# Editing a minibinder against a bacterial uracil-DNA glycosylase-like protein

The surface this binder covers is formed mainly by two helices, one near the start of the target chain and one much further along. Nonpolar side chains lie there among glutamates, arginines and a glutamine. The target is a bacterial uracil-DNA glycosylase-like domain-containing protein, possibly just one domain of it, and the binder is a 68-residue minibinder.

Target sequence: MKIHPFVEAVASLQFEDCFNPYSDRCEVHDRRDAPRRRAAALSAMLRRAAQEPVDAIWIGRDLGYRGGRRTGLALTDDVHMTHHARRWNLDLSEERPTKGSAVSERTAAVIWKMLEHIDARIFLWNVFPLHPHDAGDPFSNRQHNARERRAGEELLRQLIVLLRPARIIAIGNDAAAAVHRITDSVPVICVRHPSYGGQTQFEGQIAELYGHFAGTDSLF

Starting binder: DDDDDDDDDDDDEDFLEALYAFFAKFSVQFYANMDDDFNSEDKVAYLLAESIMEAIYTLMFQLQSKKS

Computed backbone of the complex, before any changes:
């Protein structure tokens, strides 16, 4: 699959103590061609999503070291790559970029529990699409700095132009603040991040936005 | 006879994608290195870059729609 020029721009980024899943290879967890696999998967999804305006972009803050850092897919861990691909009529069943056992991320599990009941065209993203980590500790999470934030905000602005979302669902206050800095014209709805005891509130807010999740069998 | 064949539209798409990638990379580096408080010249440069990229994307979309 041809690499999307937006993904090329993401892959070109280099920051100190920051893992770029689209150009960097983790010596511990990655297959030899992991960066290419992550860039190709994101490119394929982006090309499918860009064919028509999306209903929403759901935006987190940063790639988590157990989730999107591995998969290259925002809010998506190893366990949910196939589910993510199927929403865009793609098959990534043999395209996992990491070796060994699949790794799950609690946030991704909550996100995908809700997504399995939603039929809308939803593209998943982050304010900062790379994995910033502490110096000397590549399997940690640090906050992105101002320079990293500005790079992420410009990429998000470009993504909004590409995908023409009807609205943005910001997952957490930091994500909401970043979106408000880059657009006034796309409606933004902030929901509670599901971590730190927020899972029930997050689930309730998503159900309110997309309807009851009792399943289709509850309609009989 | 002409130089054109079915590949001319693909070559145009490849060129436009390369051009988009160039401006996308440039715009990210430019914006990342600016201060958080834009002066008026920075705002003009930012808006111009945004306009150029939007125009390139629109043309790429039109070419893809013509092929589909």
């Amino acid at each position: 699959m041809k690499i999307h020029p937006f993904v090329e721009a993401v892959a070109s980024l280099q920051f100190e103590d920051c893992f770029n899943p689209y150009s960097d290879r983790c010596e511990v967890h990655d297959r030899r061609d992991a960066p290419r696999r992550r860039a190709a998967a994101l490119s394929a999804m982006l090309r499918r999503a860009a064919q028509e305006p999306v209903d929403a972009i759901w935006i987190g803050r940063d790639l988590g070291y157990r989730g999107g850092r591995r998969t290259g897919l925002a809010l998506t861990d190893d366990v949910h790559m196939t589910h993510h691909a199927r929403r865009w009529n793609l098959d990534l069943s043999e395209e996992r970029p990491t070796k060994g056992s699949a790794v799950s991320e609690r946030t991704a599990a909550v996100i995908w529990k809700m997504l399995e009941h939603i039929d809308a065209r939803i593209f998943l993203w982050n304010v900062f699409p790379l994995h910033p980590h502490d110096a000397g500790d590549p399997f940690s999470n640090r906050q992105h700095n101002a320079r990293e934030r500005r790079a992420g905000e410009e990429l998000l602005r470009q993504l909004i132009v590409l995908l023409r979302p009807a609205r943005i669902i910001a997952i957490g206050n930091d994500a909401a603040a970043a979106v408000h800095r880059i657009t006034d014209s796309v409606p933004v709805i902030c929901v509670r991040h599901p971590s730190y005891g927020g899972q029930t509130q997050f689930e309730g807010q998503i159900a309110e936005l997309y309807g009851h999740f009792a399943g289709t069998d509850s309609l009989f | 006879d002409d130089d054109d064949d079915d590949d001319d539209d693909d070559d145009d798409e490849d060129f436009l994608e390369a051009l988009y990638a160039f401006f996308a990379k440039f715009s990210v580096q430019f914006y990342a290195n600016m201060d958080d408080d834009f002066n008026s010249e920075d705002k003009v440069a930012y808006l111009l870059a945004e306009s150029i990229m939007e125009a390139i994307y629109t043309l790429m979309f039109q070419l893809q729609s013509k092929k589909s």

The binder's first helix supplies most of the contacts, while its second lies beside the target stretch from Glu154 to Leu162. Every structure and outcome here is a computed prediction, with no experiment behind it. Each mutant is made from the current lead and compared with it, and its edits carry forward only if it takes over that role.

## V28Q and F61N

Does the mutant carrying V28Q and F61N gain or lose affinity compared with the starting binder? It is predicted to lose a great deal.

Binder Val28 rests against target Ala151, Glu154 and Leu155, whereas binder Phe61 only grazes the target. The mutant cannot be placed reliably. A longer, polar glutamine may suit the valine's largely nonpolar site poorly, though the edits are not tested separately.

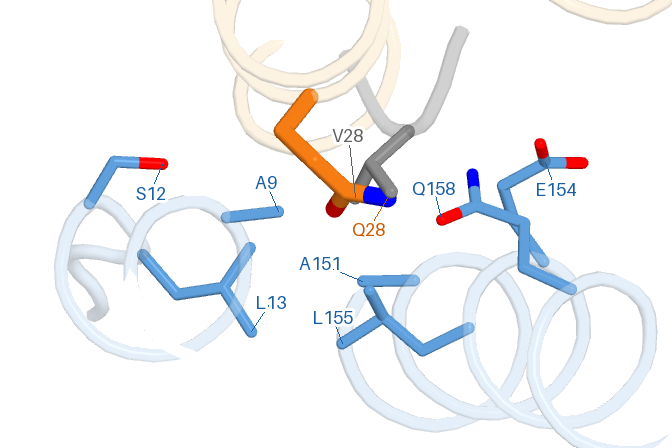
V28Q, with the old side chain gray, the new one orange and target residues, including Ala151, Glu154 and Leu155, blue. In every panel, a dashed line is a polar contact in that particular model; the text goes by what most predictions agree on, which may be fewer bonds.

## A24L and E50R

Should you expect A24L and E50R to leave binding intact, or change it? They change predicted binding for the better, and this mutant becomes the current lead.

Binder Ala24 offers a backbone hydrogen bond to target Gln158; leucine reaches target Phe6, Ala9, Leu155 and Gln158, spanning both helices. Binder Tyr20 also leaves target Leu162 and hydrogen-bonds to Gln158. The fuller packing plausibly outweighs the costs: binder Arg50 replaces a salt bridge to target Arg157 with neighbouring positive charges, and binder Asp36 loses its salt bridges.

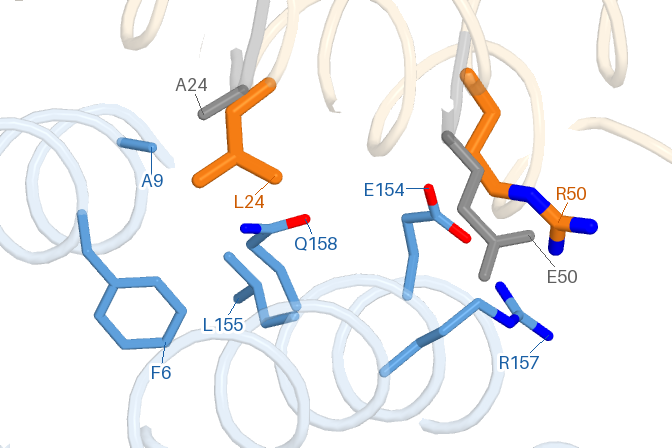
A24L and E50R with target Phe6, Ala9, Leu155, Arg157 and Gln158.

## E17Q and A21H

How do E17Q and A21H affect the bound state? They are predicted to destabilise it.

At binder position 17, neutral glutamine stays against target Pro5 but gives up salt bridges to target Lys2 and Arg47. Binder His21 extends alanine's contact with Pro5 to target Glu8 and Ala9. Touching more surface is no guarantee of a better fit, and either edit could be responsible.

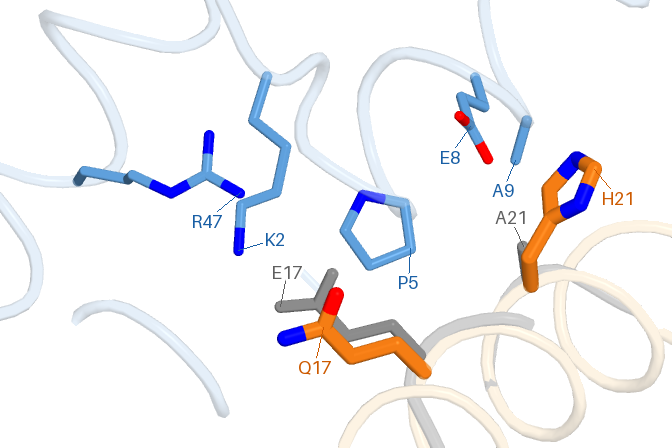
E17Q and A21H beside target Lys2, Pro5, Glu8, Ala9 and Arg47.

## S27T and Q29M

What do S27T and Q29M do to affinity? They raise the computed affinity, and both join the current lead.

Binder Gln29 only brushes target Leu13 and Arg147, while methionine settles against Leu13, as binder Val28 now does too. Binder Thr27 loses serine's hydrogen bond to target Glu154, and binder Glu17 its salt bridge to target Arg47. Covering the nonpolar leucine may more than repay those losses.

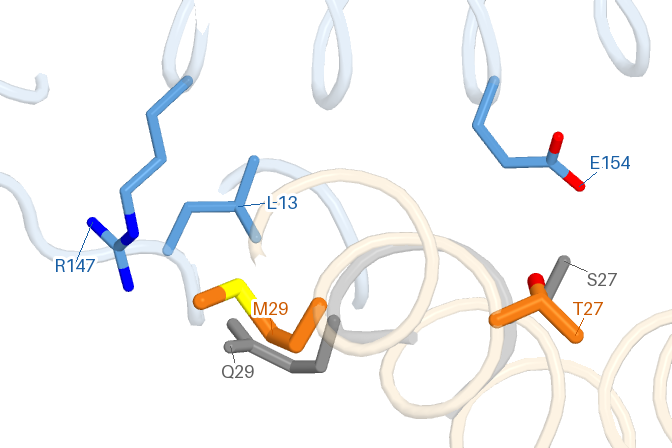
S27T and Q29M near target Leu13, Arg147 and Glu154.

## E17S and K25A

Would swapping in E17S and K25A be an upgrade for binding? No, the prediction is more of a wash, and the current lead stays.

Binder Ser17 keeps the contact with target Pro5 without glutamate's salt bridge to target Lys2. Shortening binder Lys25 to alanine moves its contact from target Ser12 to Ala9. Neither charge appears essential.

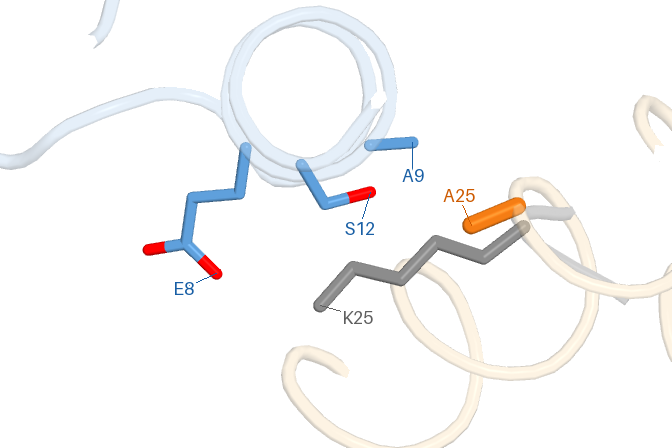
K25A with target Glu8, Ala9 and Ser12.

## Y20F and A32Y

Can the mutant with Y20F and A32Y out-bind the current lead? No, it is predicted to fall far short.

No dependable bound arrangement emerges. Phenylalanine lacks the hydroxyl that lets binder Tyr20 hydrogen-bond to target Gln158. Binder Ala32 nestles against target Arg147 and Ala151, with a backbone hydrogen bond to Arg150, so a tyrosine there may lack room. Both changes could contribute.

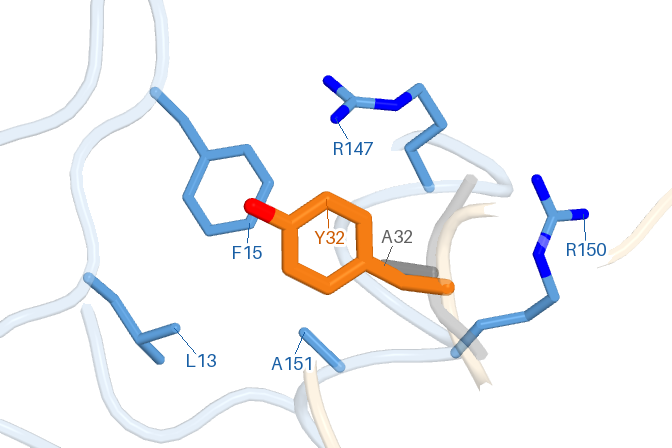
A32Y among target Leu13, Phe15, Arg147, Arg150 and Ala151.

## Y31F and A32E

Is affinity gained or lost with Y31F and A32E? Modelled affinity drops sharply.

In the current lead, binder Tyr31 lies along target Arg150 and Glu154, next to the closely seated binder Ala32. The mutant's position on the target is uncertain, leaving no new contacts to read. Crowding at position 32 is again plausible, although removing the tyrosine hydroxyl may also matter.

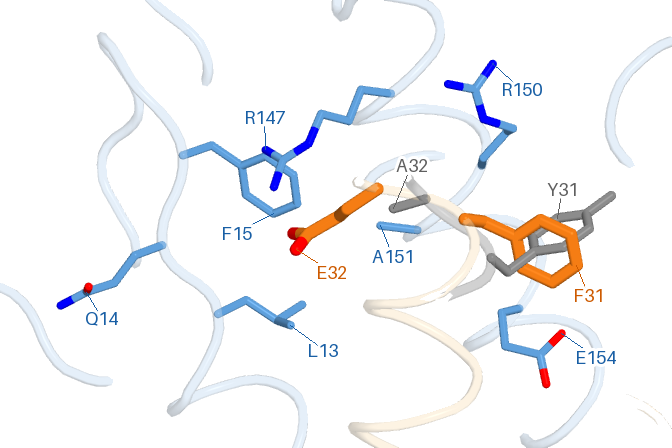
Y31F and A32E, laid onto the earlier design's pose, with target Arg147, Arg150, Ala151 and Glu154.

## Y20F and L24V

Do Y20F and L24V leave binding as it is? No, they are expected to make it much worse.

Binder Phe20 still meets target Pro5 and Phe6 and picks up Leu162, but loses its hold on Gln158. Binder Val24, shorter than leucine, retains target Ala9 and Gln158 while letting go of Phe6 and Leu155. Target Leu13 also loses its contacts. New hydrogen bonds from binder Thr27 and Tyr57 apparently cannot compensate for this thinner central packing.

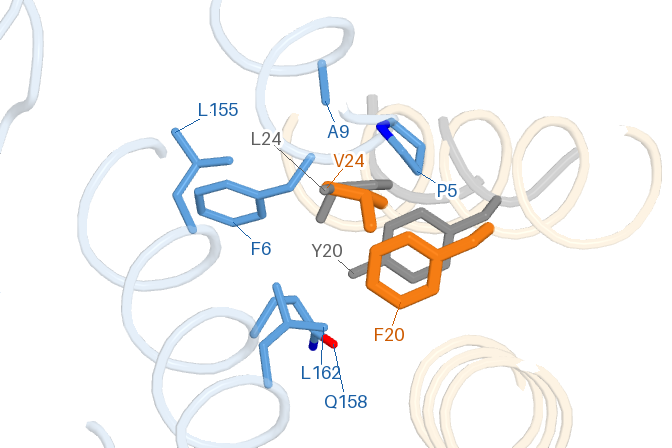
Y20F and L24V with target Pro5, Phe6, Ala9, Leu155, Gln158 and Leu162.

## Y20F and Y31L

What is the impact of Y20F and Y31L on the bound state? The modelled complex is strongly destabilised.

Binder Phe20 keeps only target Pro5, losing Phe6 and the hydrogen bond to Gln158. Binder Leu31 preserves tyrosine's contacts with target Arg150 and Glu154 and adds a backbone hydrogen bond to Arg150. Suspicion therefore falls on Y20F, though it is not tested alone.

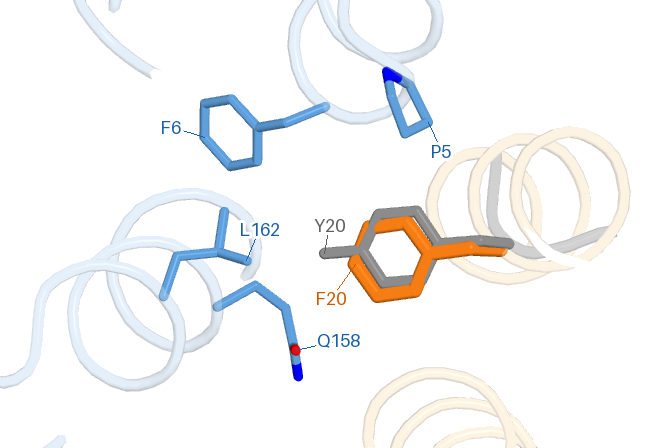
Y20F beside target Pro5, Phe6, Gln158 and Leu162.

## D14Y, V28Y and N33Q

What happens to affinity with D14Y, V28Y and N33Q? It is predicted to fall steeply.

These edits disturb binder Asp14's salt bridge to target Lys2, binder Asn33's hydrogen bond to target Arg147, and binder Val28's seat among target Leu13, Ala151, Glu154 and Leu155. The mutant has no trustworthy placement. Tyrosine may be too large for the valine's site, but the three effects cannot be separated.

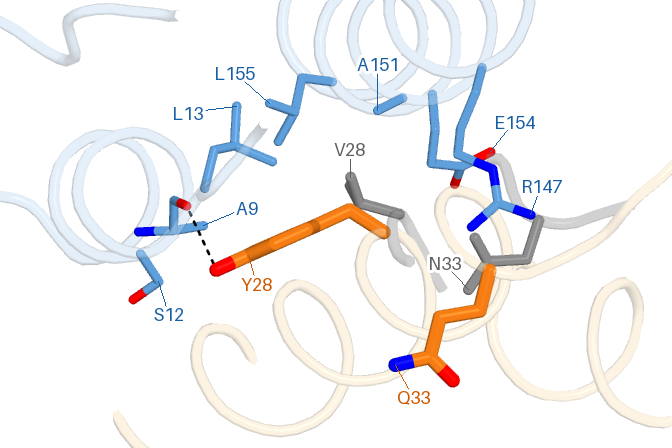
V28Y and N33Q with target Leu13, Arg147, Ala151, Glu154 and Leu155.

## Y46H and R50K

Suppose someone swaps in Y46H and R50K: is that an upgrade? No, it is a predicted downgrade.

Binder Tyr46 hydrogen-bonds to target Glu154 and Arg157, whereas the shorter histidine scarcely reaches Glu154. Binder Lys50 gains a salt bridge to Glu154 but, like arginine, remains near the positive Arg157. The tyrosine's reach may be worth more than the new charge pair.

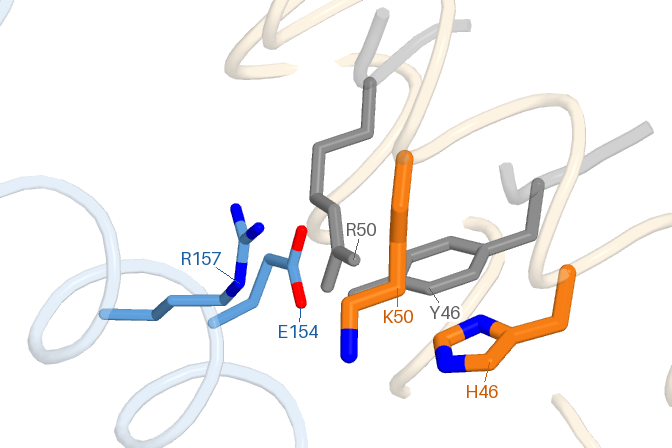
Y46H and R50K next to target Glu154 and Arg157.

## D14E and N33L

Can D14E and N33L give tighter binding than the current lead? No, computed binding falls short.

Binder Glu14 keeps aspartate's charge yet loses the salt bridge to target Lys2. Binder Leu33 leans on target Arg147, but its side chain cannot replace asparagine's hydrogen bond. A polar link disappears at each end of the first helix, and either loss could matter.

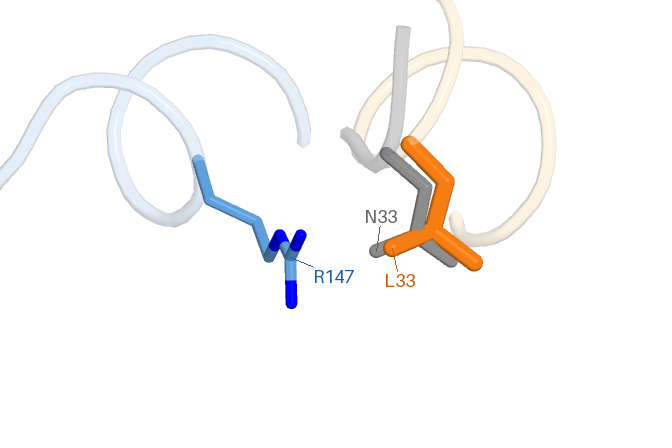
N33L beside target Arg147.

## E17I and Y57D

Does the binder gain or lose affinity with E17I and Y57D? It is predicted to lose heavily.

Binder Tyr57 covers target Val161 and Leu162, a nonpolar patch with which the short, charged aspartate makes no lasting contact. Binder Ile17 keeps target Pro5 and loses the salt bridge to Lys2. Since the earlier E17S mutant tolerates losing that bridge, position 57 is the likelier cause.

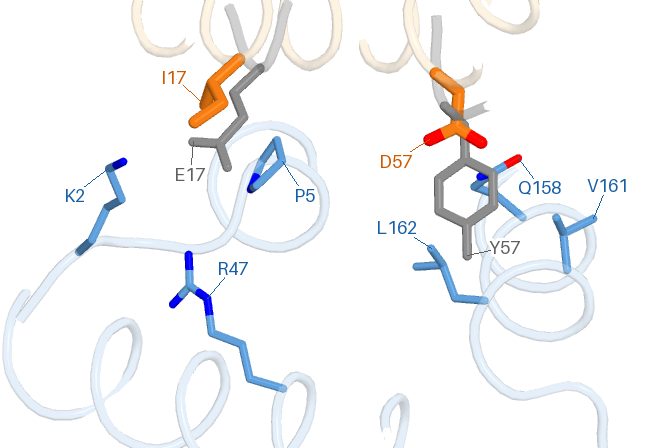
E17I and Y57D with target Lys2, Pro5, Val161 and Leu162.

## E17S, Y31R and M53L

Should binding stay the same or change with E17S, Y31R and M53L? It is predicted to improve, and all three enter the current lead.

Binder Arg31 lies along target Arg150 and Glu154 as tyrosine does, adding a backbone hydrogen bond to Arg150 despite their shared charge. Binder Ser17 keeps target Pro5 but drops the Lys2 salt bridge, and binder Leu53 largely gives up methionine's contact with target Gln158. Arginine may benefit from the nearby glutamate, but the contacts do not clearly explain the gain.

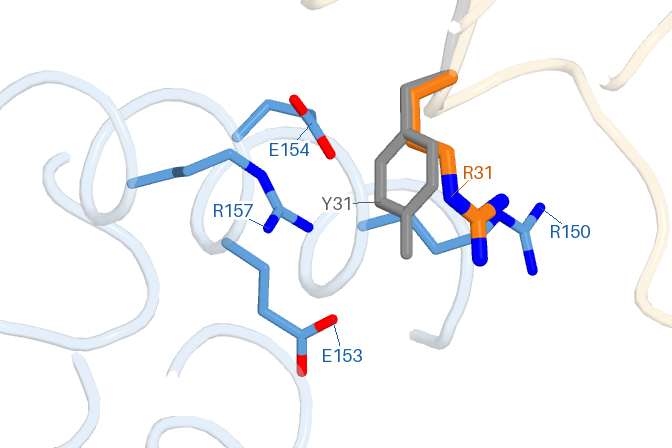
Y31R among target Arg150, Glu153, Glu154 and Arg157.

## A21S, L24Y and A32L

How does the bound state respond to A21S, L24Y and A32L? It is greatly destabilised in the prediction.

Binder Ala21 touches target Pro5, binder Leu24 fits between the target helices, and binder Ala32 sits against target Arg147 and Ala151. With all three enlarged, no convincing complex is found. Overfilling at position 24 or 32 is a reasonable guess.

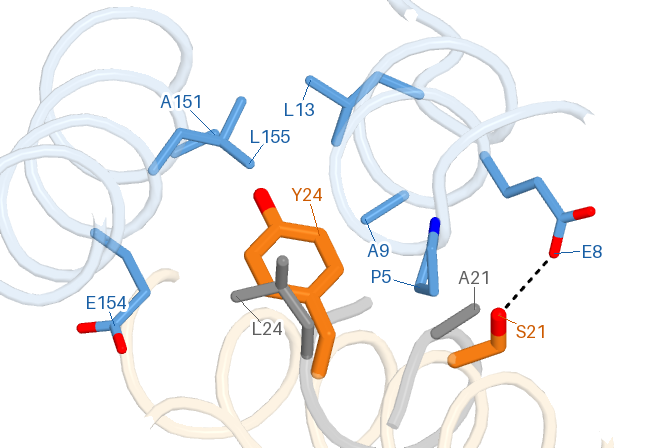
A21S and L24Y with target Pro5, Glu8, Ala9 and Leu155.

## Y20M and N33H

What do Y20M and N33H do to the binder's affinity? They are expected to lower it.

Binder His33 preserves the hydrogen bond to target Arg147 and adds packing. Binder Met20 touches target Pro5 and Leu162 but abandons tyrosine's contacts with Phe6 and Gln158. Packing on target Leu13 and Leu155 also lapses, although binder Tyr57 now bonds to Gln158. This suggests that Tyr20 helps seat the whole first helix.

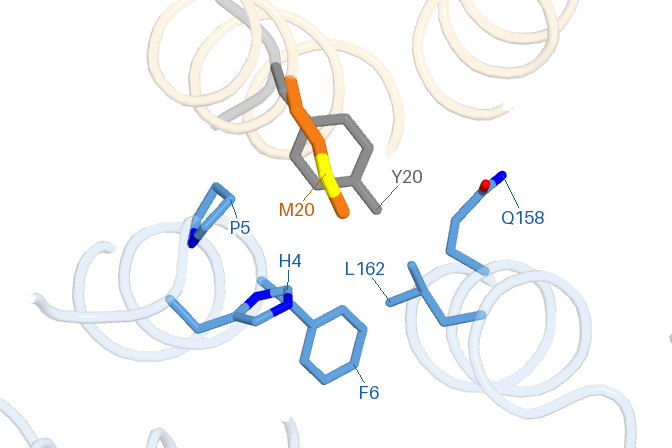
Y20M near target Pro5, Phe6, Gln158 and Leu162.

## D9L and Y57F

Would D9L and Y57F upgrade binding? No, predicted binding is about the same, so neither is kept.

Binder position 9 lies in a loop and has no persistent target contact with either side chain. Binder Phe57 covers target Val161 and Leu162 just as tyrosine does, suggesting that the ring matters here more than the hydroxyl.

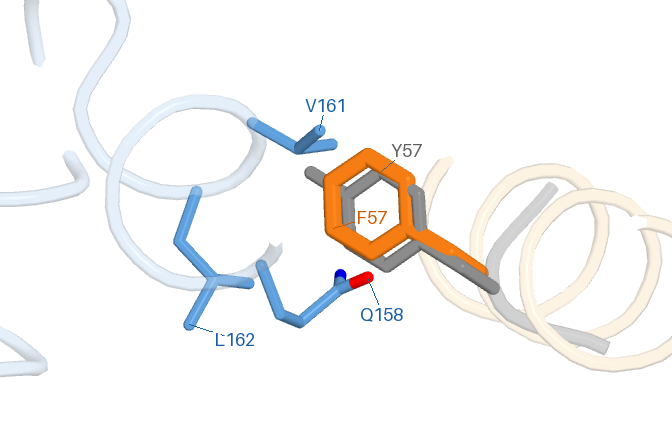
Y57F with target Gln158, Val161 and Leu162.

## S17A and A21L

Can the mutant with S17A and A21L out-bind the current lead? No, the prediction is a tie, and the current lead stands.

Binder Ala17 has only faint contact with target Pro5, where serine rests, and binder Leu21 trades alanine's Pro5 contact for target Glu8 and Ala9. Further along, packing on target Leu13 and Phe15 is lost. Gains and losses may simply cancel.

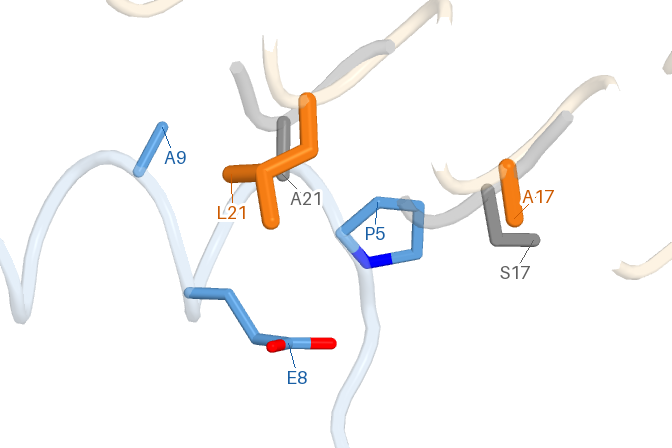
S17A and A21L beside target Pro5, Glu8 and Ala9.

## What this target wants from a binder

The best design carries E17S, A24L, S27T, Q29M, Y31R, E50R and M53L. It is predicted to bind far better than the starting binder, with a confidently modelled interface.

Final binder: DDDDDDDDDDDDEDFLSALYAFFLKFTVMFRANMDDDFNSEDKVAYLLARSILEAIYTLMFQLQSKKS

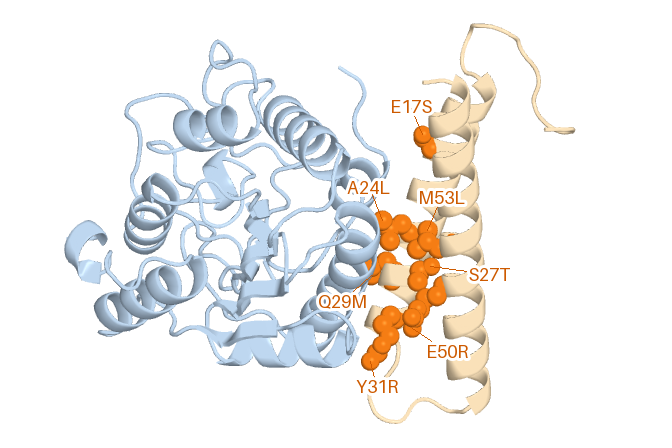
The whole final complex, with the target pale blue, the binder pale orange and side chains that differ from the start as orange spheres.

Because the edits come in groups, preferences at single positions are inferences. The predictions favor a closely fitted, mostly nonpolar face on the binder's first helix: leucine at 24 between the target helices, compact valine at 28, and methionine at 29 over target Leu13 and Phe15. They also favor tyrosine at 20, combining ring packing with a hydrogen bond to target Gln158, and a small alanine at 32.

Around that core, they favor a hydrogen-bonding side chain at binder position 33 for target Arg147, tyrosine at 46 for target Glu154, and an aromatic ring at 57 for target Val161 and Leu162. Binder Asp14 pairs with target Lys2, and arginine is accommodated at binder position 31, while position 17 needs no charge.

The predictions disfavor enlarging binder residues 28 or 32, exchanging Leu24 for valine or tyrosine, replacing Tyr20 or Tyr46, and putting a short, charged side chain at 57.